The target is a DUF2007 domain-containing protein from a Nitrospirota bacterium.

Target sequence: MSREDEQGQQWVVFRTVYDPTEAAMIKDLLESGGIDVIVRSSKVTPYPVNIGRMGEVKILIRSSDLEEARKIIPED

Starting nanobody binder, numbered sequentially along its chain: QVQLVESGGGLVQAGGSLRLSCAASGYTSSIVAMGWFRQAPGKEREGVAAMGRIIDATLYADSVKGRFTISRDKGKNTVYLQMDSLKPEDTATYYCAALASLPRGRTALQWGQGTQVTVSS

A model of the two together, with the target as the first chain:
Amino acid sequence: MSREDEQGQQWVVFRTVYDPTEAAMIKDLLESGGIDVIVRSSKVTPYPVNIGRMGEVKILIRSSDLEEARKIIPED
Amino acid sequence: QVQLVESGGGLVQAGGSLRLSCAASGYTSSIVAMGWFRQAPGKEREGVAAMGRIIDATLYADSVKGRFTISRDKGKNTVYLQMDSLKPEDTATYYCAALASLPRGRTALQWGQGTQVTVSS
């Protein structure tokens, strides 16, 4: 139980975009399908504070939701 | 690679109805979702309604829920926004947007040029 829960509850990057409006639309679509979503953004600073690329907006979902998310927003 | 053309805007009295259309052309097989946004002068652009292509998921802004309906033609790349019980606060430029899927898990958001909706009291 607990190990499957940990593996299924891990947050993974589903999409990376550079437009906050696009990110909001993706988030809203995923949530309308019952998927929990976290949106993380990088920003420019005089000091490095993030690992991601500058200007990126990462859309994270739980790993157990990957198949369902792909039905809502298919990949090519 | 995707072009969007809105139509159906205009001037209408409060309580009236309008139907907006958005025809997509170009590489439309990549479209995974379409929606409508609006922006009134001096305000931020806000989402109004959106619809997925594969899943029949629809969403609406709270301010339009029960009054606006998003739909699309089966087999066509045209999305509609039926706007009923219009209020002066619905006055805005309405933009069609399409979310296109690209290789390696990327996406792009494409915008139409907008159509004006003016609701008089």

All structures and binding effects here are computed estimates that only experiments could confirm.

## Design 1

Should we expect M34I+L109S to leave binding intact, or change it?

Prediction: Change it, for the worse. In the starting binder, our reference, M34 in CDR1 grazes target M25, while L109 in CDR3 packs against target T21 and E22. The variant has no reliable pose. Serine may offer too little surface to replace leucine, though either edit could be responsible.

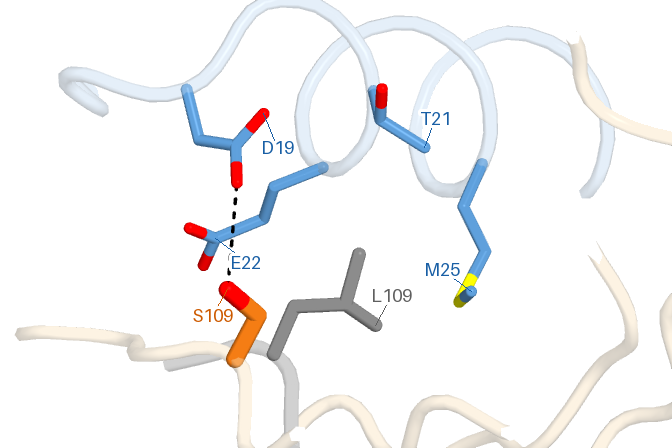
L109S beside target T21 and E22, with the old side chain gray, the new one orange and target residues blue. Here and below, any dashes link polar atoms that lie close in one sampled model; a bond that most other predictions lack is treated as absent in the text.

## Design 2

Does L99M+T107R compromise binding relative to the reference?

Prediction: Yes, it does. In CDR3, L99 rests on target E22 and I26, and T107 hydrogen-bonds to that same glutamate. Arginine might seem a natural partner for it, but with two longer, more flexible side chains the binder cannot be placed with confidence.

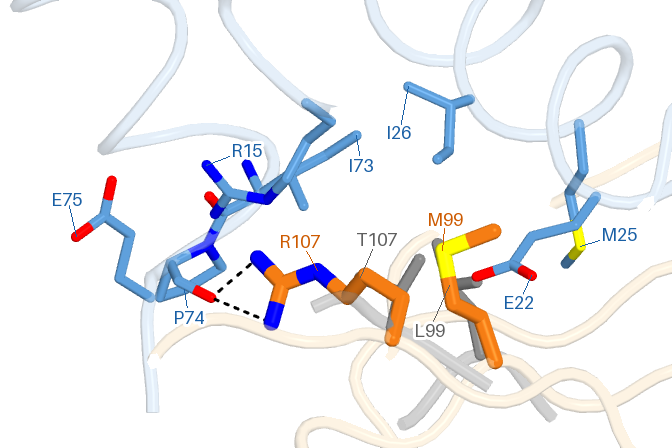
L99M+T107R near target R15, E22 and I26.

## Design 3

What does I54F+L99F do to binding?

Prediction: It impairs binding. I54 in CDR2 lies against target P74, and L99 against target E22 and I26. Phenylalanine keeps both sites hydrophobic, yet no dependable pose emerges, perhaps because rigid rings need more room.

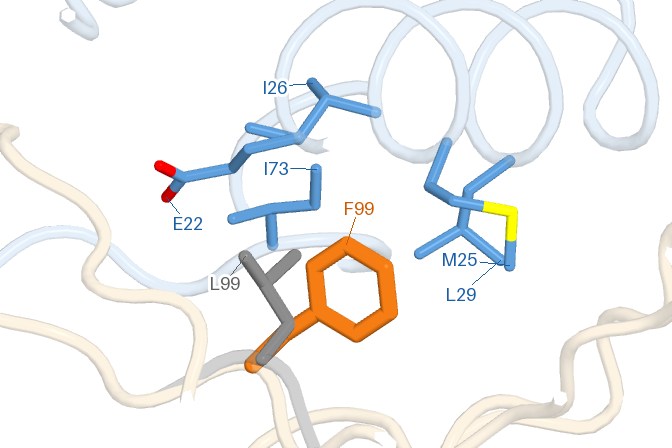
L99F among target E22, M25 and I26.

## Design 4

Briefly: L102I+L109V and binding?

Prediction: The pair impairs it. L102 in CDR3 only brushes target D76, whereas L109 packs on target T21 and E22. Even these conservative edits leave the pose uncertain; valine may fall short of the target helix.

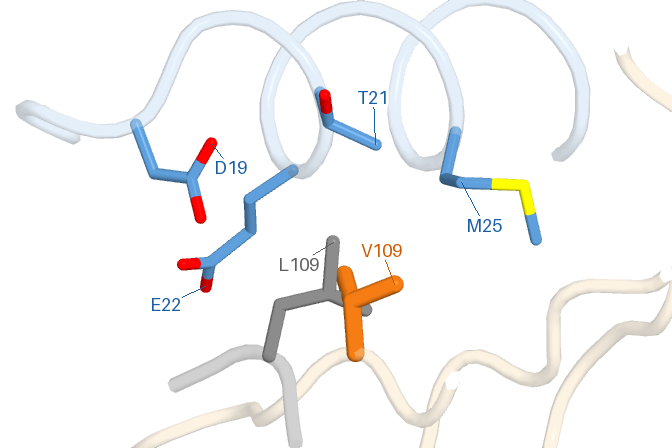
L109V beside target T21 and E22.

## Design 5

Is the G105E+L109N version a better binder than the reference?

Prediction: No, it is a poorer one, with no trustworthy pose. G105 in CDR3 originally bonds through its backbone to target R15. Glutamate could complement that arginine, but it also restricts the backbone, while asparagine removes the hydrophobic surface of L109.

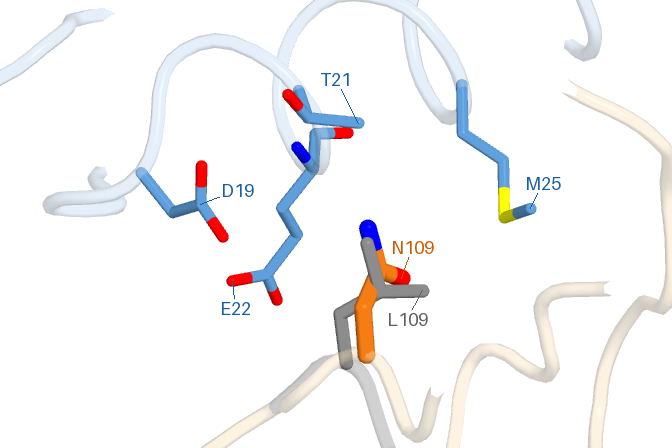
L109N near target D19, T21 and E22.

## Design 6

How would binding shift if the binder took on I54A+A57L?

Prediction: It would probably strengthen greatly. In CDR2, A57 hardly reaches target S32, but leucine packs against target S32, G33 and I72. That added coverage plausibly outweighs two losses: A54 lacks isoleucine's steady contact with target P74, and binder A108 drops its backbone hydrogen bond to target E22. This design becomes the reference.

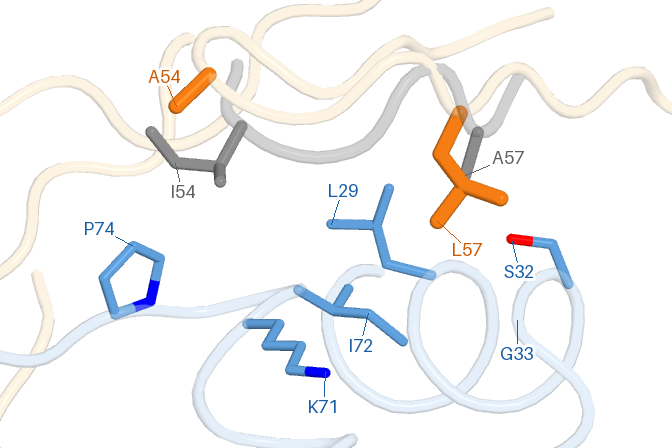
I54A+A57L near target S32, G33, I72 and P74.

## Design 7

Should we expect G35P+L99R to preserve binding, or change it?

Prediction: Change it, much for the worse, leaving no credible pose. G35 in CDR1 skims target M25, and L99 packs on target E22, M25 and I26. Proline may distort the binder's backbone, and arginine would bring charge into a largely hydrophobic patch.

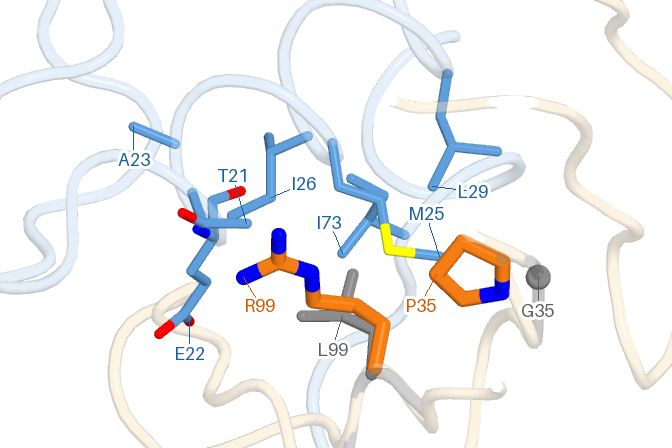
G35P+L99R laid onto the earlier design's pose, near target E22, M25 and I26.

## Design 8

Does G52S+L59N compromise binding?

Prediction: No, it improves it. In CDR2, G52 has no lasting contact, whereas serine packs on target I72 and hydrogen-bonds to its backbone. L59 lies on target D28, L29 and S32; asparagine keeps D28 and hydrogen-bonds to S32.

Binder A50 and A54 gain packing, while binder A33 loses some and S101 and G105 each lose a hydrogen bond. The new polar anchors may tip the balance, and this design becomes the reference.

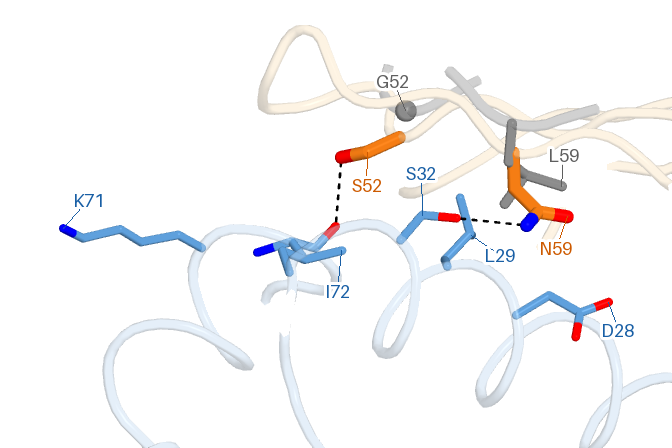
G52S+L59N beside target D28, S32 and I72.

## Design 9

What does S101N+A108S do to binding?

Prediction: It enhances binding. In CDR3, S101 only skirts target P74, E75 and D76, but asparagine hydrogen-bonds to the P74 backbone and packs on D76. Position 108 grazes target E22 both before and after. Asparagine's longer reach may help, although the edits are not separated. Both carry forward into the new reference.

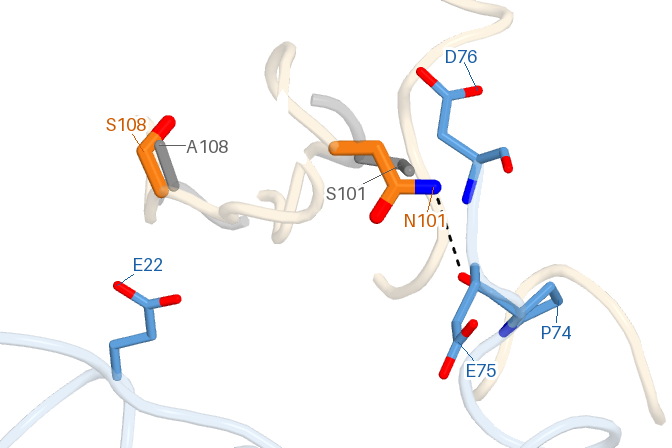
S101N+A108S near target E22, P74 and D76.

## Design 10

What of A33V+N101S and binding?

Prediction: Impaired. A33 in CDR1 lightly touches target M25 and L29; valine packs on both and on target I73. S101 keeps the bond to target P74. Despite further new contacts, binder A50 loses target L29 and binder L99 loses target I73, suggesting that valine displaces its neighbours.

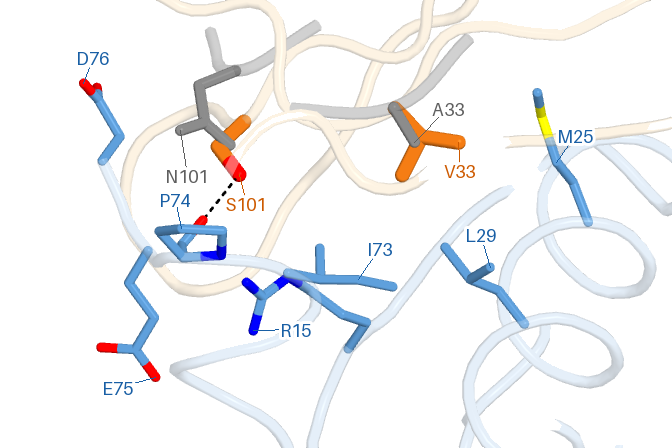
A33V+N101S near target M25, L29, I73 and P74.

## Design 11

Does G105R+S108G make a better binder than the reference?

Prediction: No, they are on par. Neither glycine nor arginine at 105 holds a steady contact, and position 108 still just brushes target E22. These side chains appear to contribute little, and the reference stays.

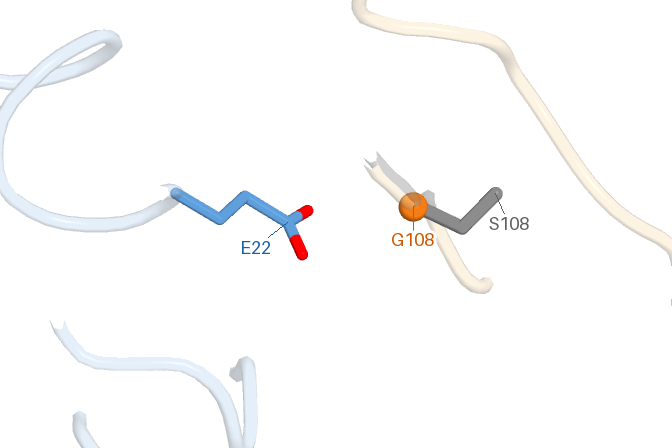
S108G beside target E22.

## Design 12

How would binding shift with R53L+N59L?

Prediction: It would probably not shift much. Position 53 in CDR2 makes no stable contact either way. L59 trades the hydrogen bond to target S32 for packing across target D28, L29 and S32, while binder V32 and A50 lose contacts. Position 59 seems to accept either chemistry, but neither edit is kept.

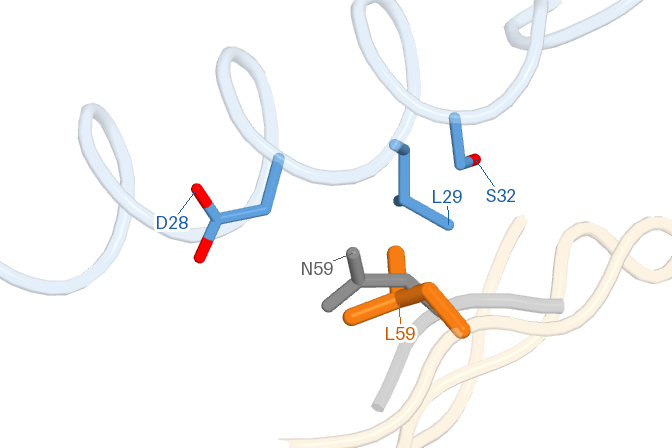
N59L against target D28, L29 and S32.

## Design 13

Will I55F+L109Y leave binding intact, or change it?

Prediction: Change it, sharply for the worse. I55 in CDR2 packs on target K71 and I72, and L109 on target T21 and E22. With rings at both sites, no convincing pose remains. Smaller and larger replacements for L109 have now all accompanied losses, hinting that its shape matters.

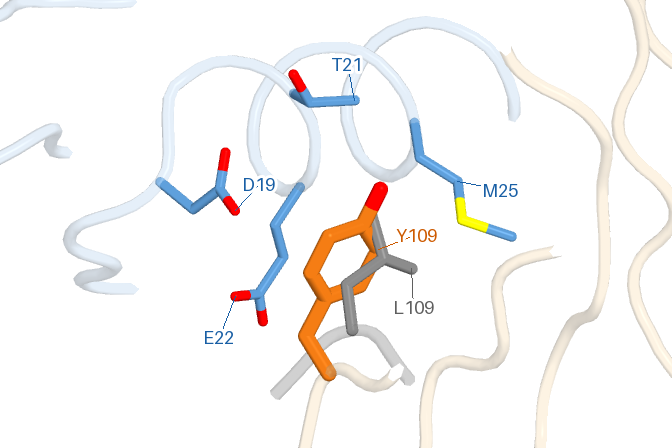
L109Y near target T21, E22 and M25.

## Design 14

Does R53L+N101A compromise binding?

Prediction: No, it roughly matches the reference, which stays. Position 53 again has no steady partner. A101 still packs on target D76 but gives up the hydrogen bond to target P74, and binder V32 loses target I73. That bond looks dispensable here, so it may not explain the gain in design 9.

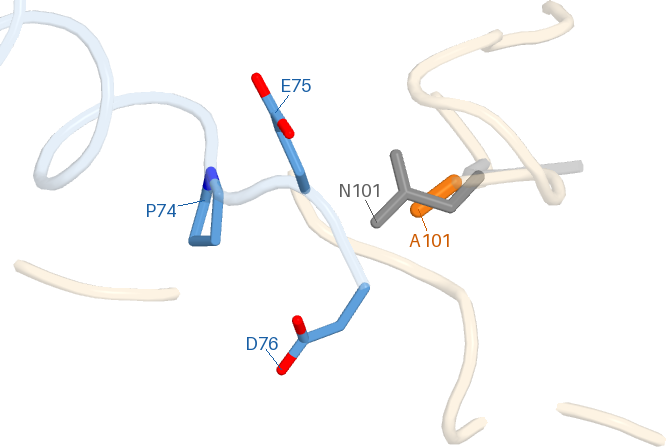
N101A beside target P74, E75 and D76.

## Design 15

What does L57N+L99Y do to binding?

Prediction: It impairs binding severely. N57 merely skims target S32, G33 and I72, where leucine packs. Y99 retains leucine's contacts with target E22, I26 and I73 and adds M25, while binder V32 loses target I73. Looser packing at 57, crowding at 99, or both could account for the drop.

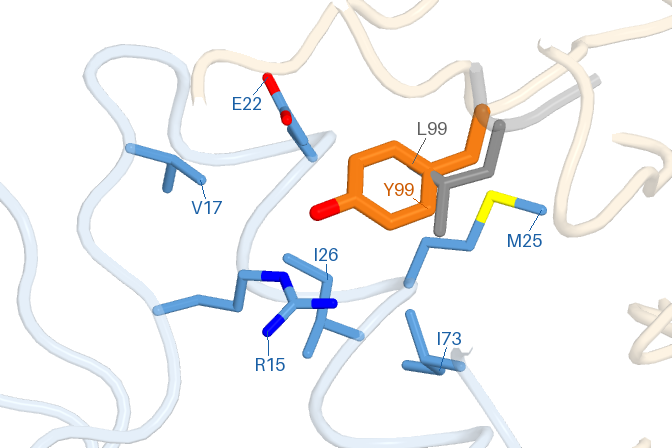
L99Y among target E22, M25, I26 and I73.

## Design 16

Briefly: A33L+A54V and binding?

Prediction: The pair impairs it greatly. L33 presses on target M25 and L29, which alanine only grazes, and V54 keeps alanine's contact with target P74. Binder L57 and N59 gain target L29, but A50 and L99 lose the same contacts as in design 10. Extra bulk may be changing how the binder sits.

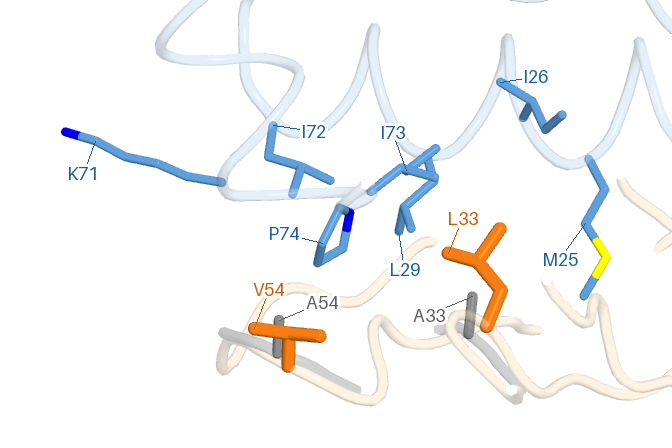
A33L+A54V near target M25, L29 and P74.

## Design 17

Is the L57G+N101S version the better binder?

Prediction: No, it is poorer than the reference. Glycine reduces leucine's broad packing to a slight touch on target S32. S101 hydrogen-bonds to the backbone of target D76 instead of P74, and several other contacts rearrange. Since position 101 tolerates alanine in design 14, the missing leucine is the likelier cause.

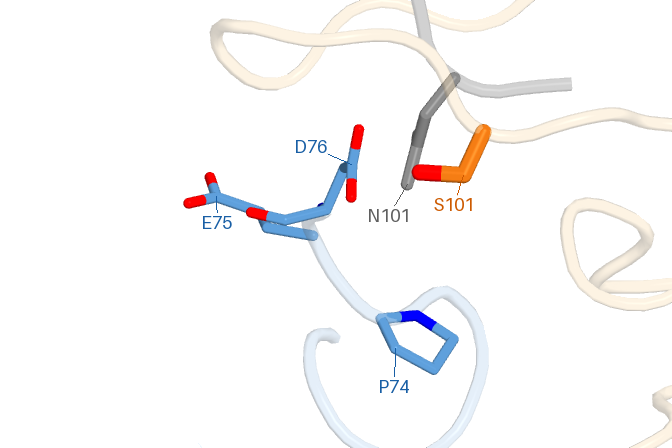
N101S near target P74, E75 and D76.

## Design 18

How would binding shift under L57N+N59L?

Prediction: It would likely weaken a great deal. N57 hydrogen-bonds to target S32 and the backbone of target L29, but no longer packs on G33 or I72. L59 swaps its hydrogen bond for packing, and binder A50 loses contacts, both as in design 12. That design holds level, which points to L57N: new hydrogen bonds apparently cannot replace leucine's coverage.

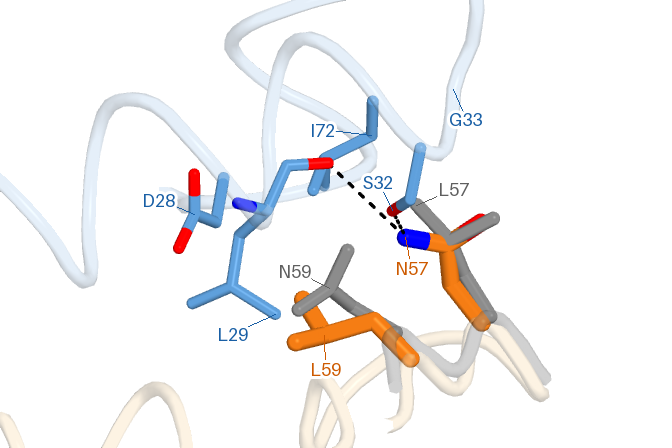
L57N+N59L beside target D28, L29, S32, G33 and I72.

## Design 19

Should we expect A54V+A97Q to leave binding as it is?

Prediction: No, it changes much for the worse. V54 still meets target P74, and Q97 in CDR3 packs on target M25, which alanine barely reaches. Framework R45 gains a hydrogen bond to target T21, but binder V32, F37 and S52 lose packing on target I73, M25 and I72, respectively. The larger side chains may be prying the surfaces apart.

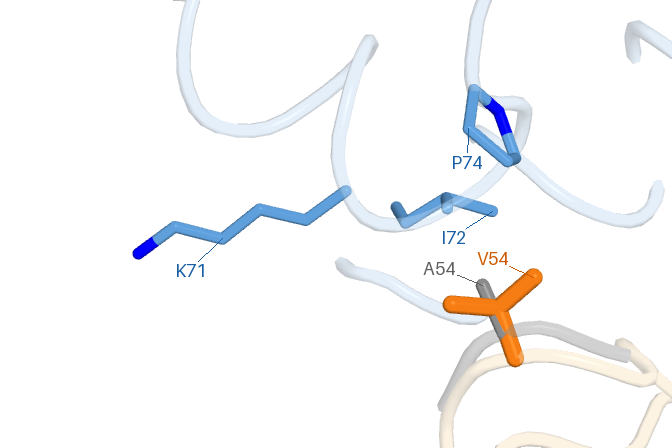
A54V near target K71, I72 and P74.

## What the target wants

Design 9 is the best overall. It carries G52S+I54A+A57L+L59N+S101N+A108S, has a confidently modelled interface, and is predicted to bind far better than the start.

Final sequence: QVQLVESGGGLVQAGGSLRLSCAASGYTSSIVAMGWFRQAPGKEREGVAAMSRAIDLTNYADSVKGRFTISRDKGKNTVYLQMDSLKPEDTATYYCAALANLPRGRTSLQWGQGTQVTVSS

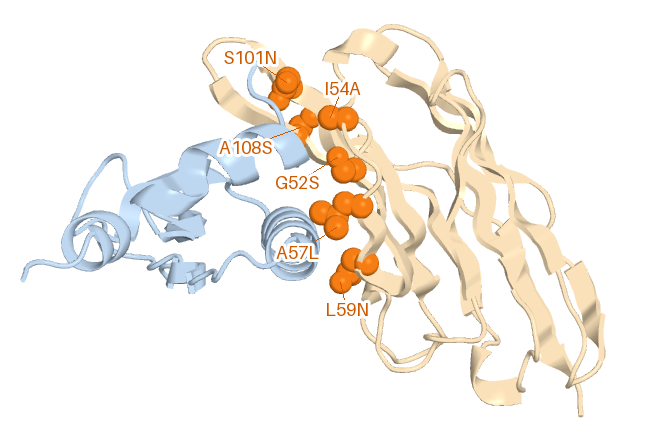
The whole final complex, with the target pale blue, the binder pale orange and side chains that differ from the start as orange spheres.

The predictions favor hydrophobic cover along the target helix from T21 to G33 and over target K71 to P74. Binder F37, L109 and W111 gather around target T21, L99 fits against target E22, I26 and I73, and L57 bridges target S32, G33 and I72. Binder V32 and I55 cover the stretch from target K71 to P74, and A50 lies on target M25 and L29. Leucine is preferred at 57, 99 and 109, although every comparison involves a second edit.

Compact polar side chains supply the hydrogen bonds: binder S52 to the target I72 backbone, T107 to target E22, N59 to target S32 and N101 to the target P74 backbone. The last two bonds appear replaceable, and binder positions 53, 105 and 108 also show some tolerance in the final design.

The predictions favor keeping binder positions 33, 54 and, more tentatively, 97 as alanine. They argue against aromatic rings at 54, 55, 99 and 109, and against trading the packing of L57 for hydrogen bonds. On this target, an added contact seems to help only when the rest of the interface has room for it.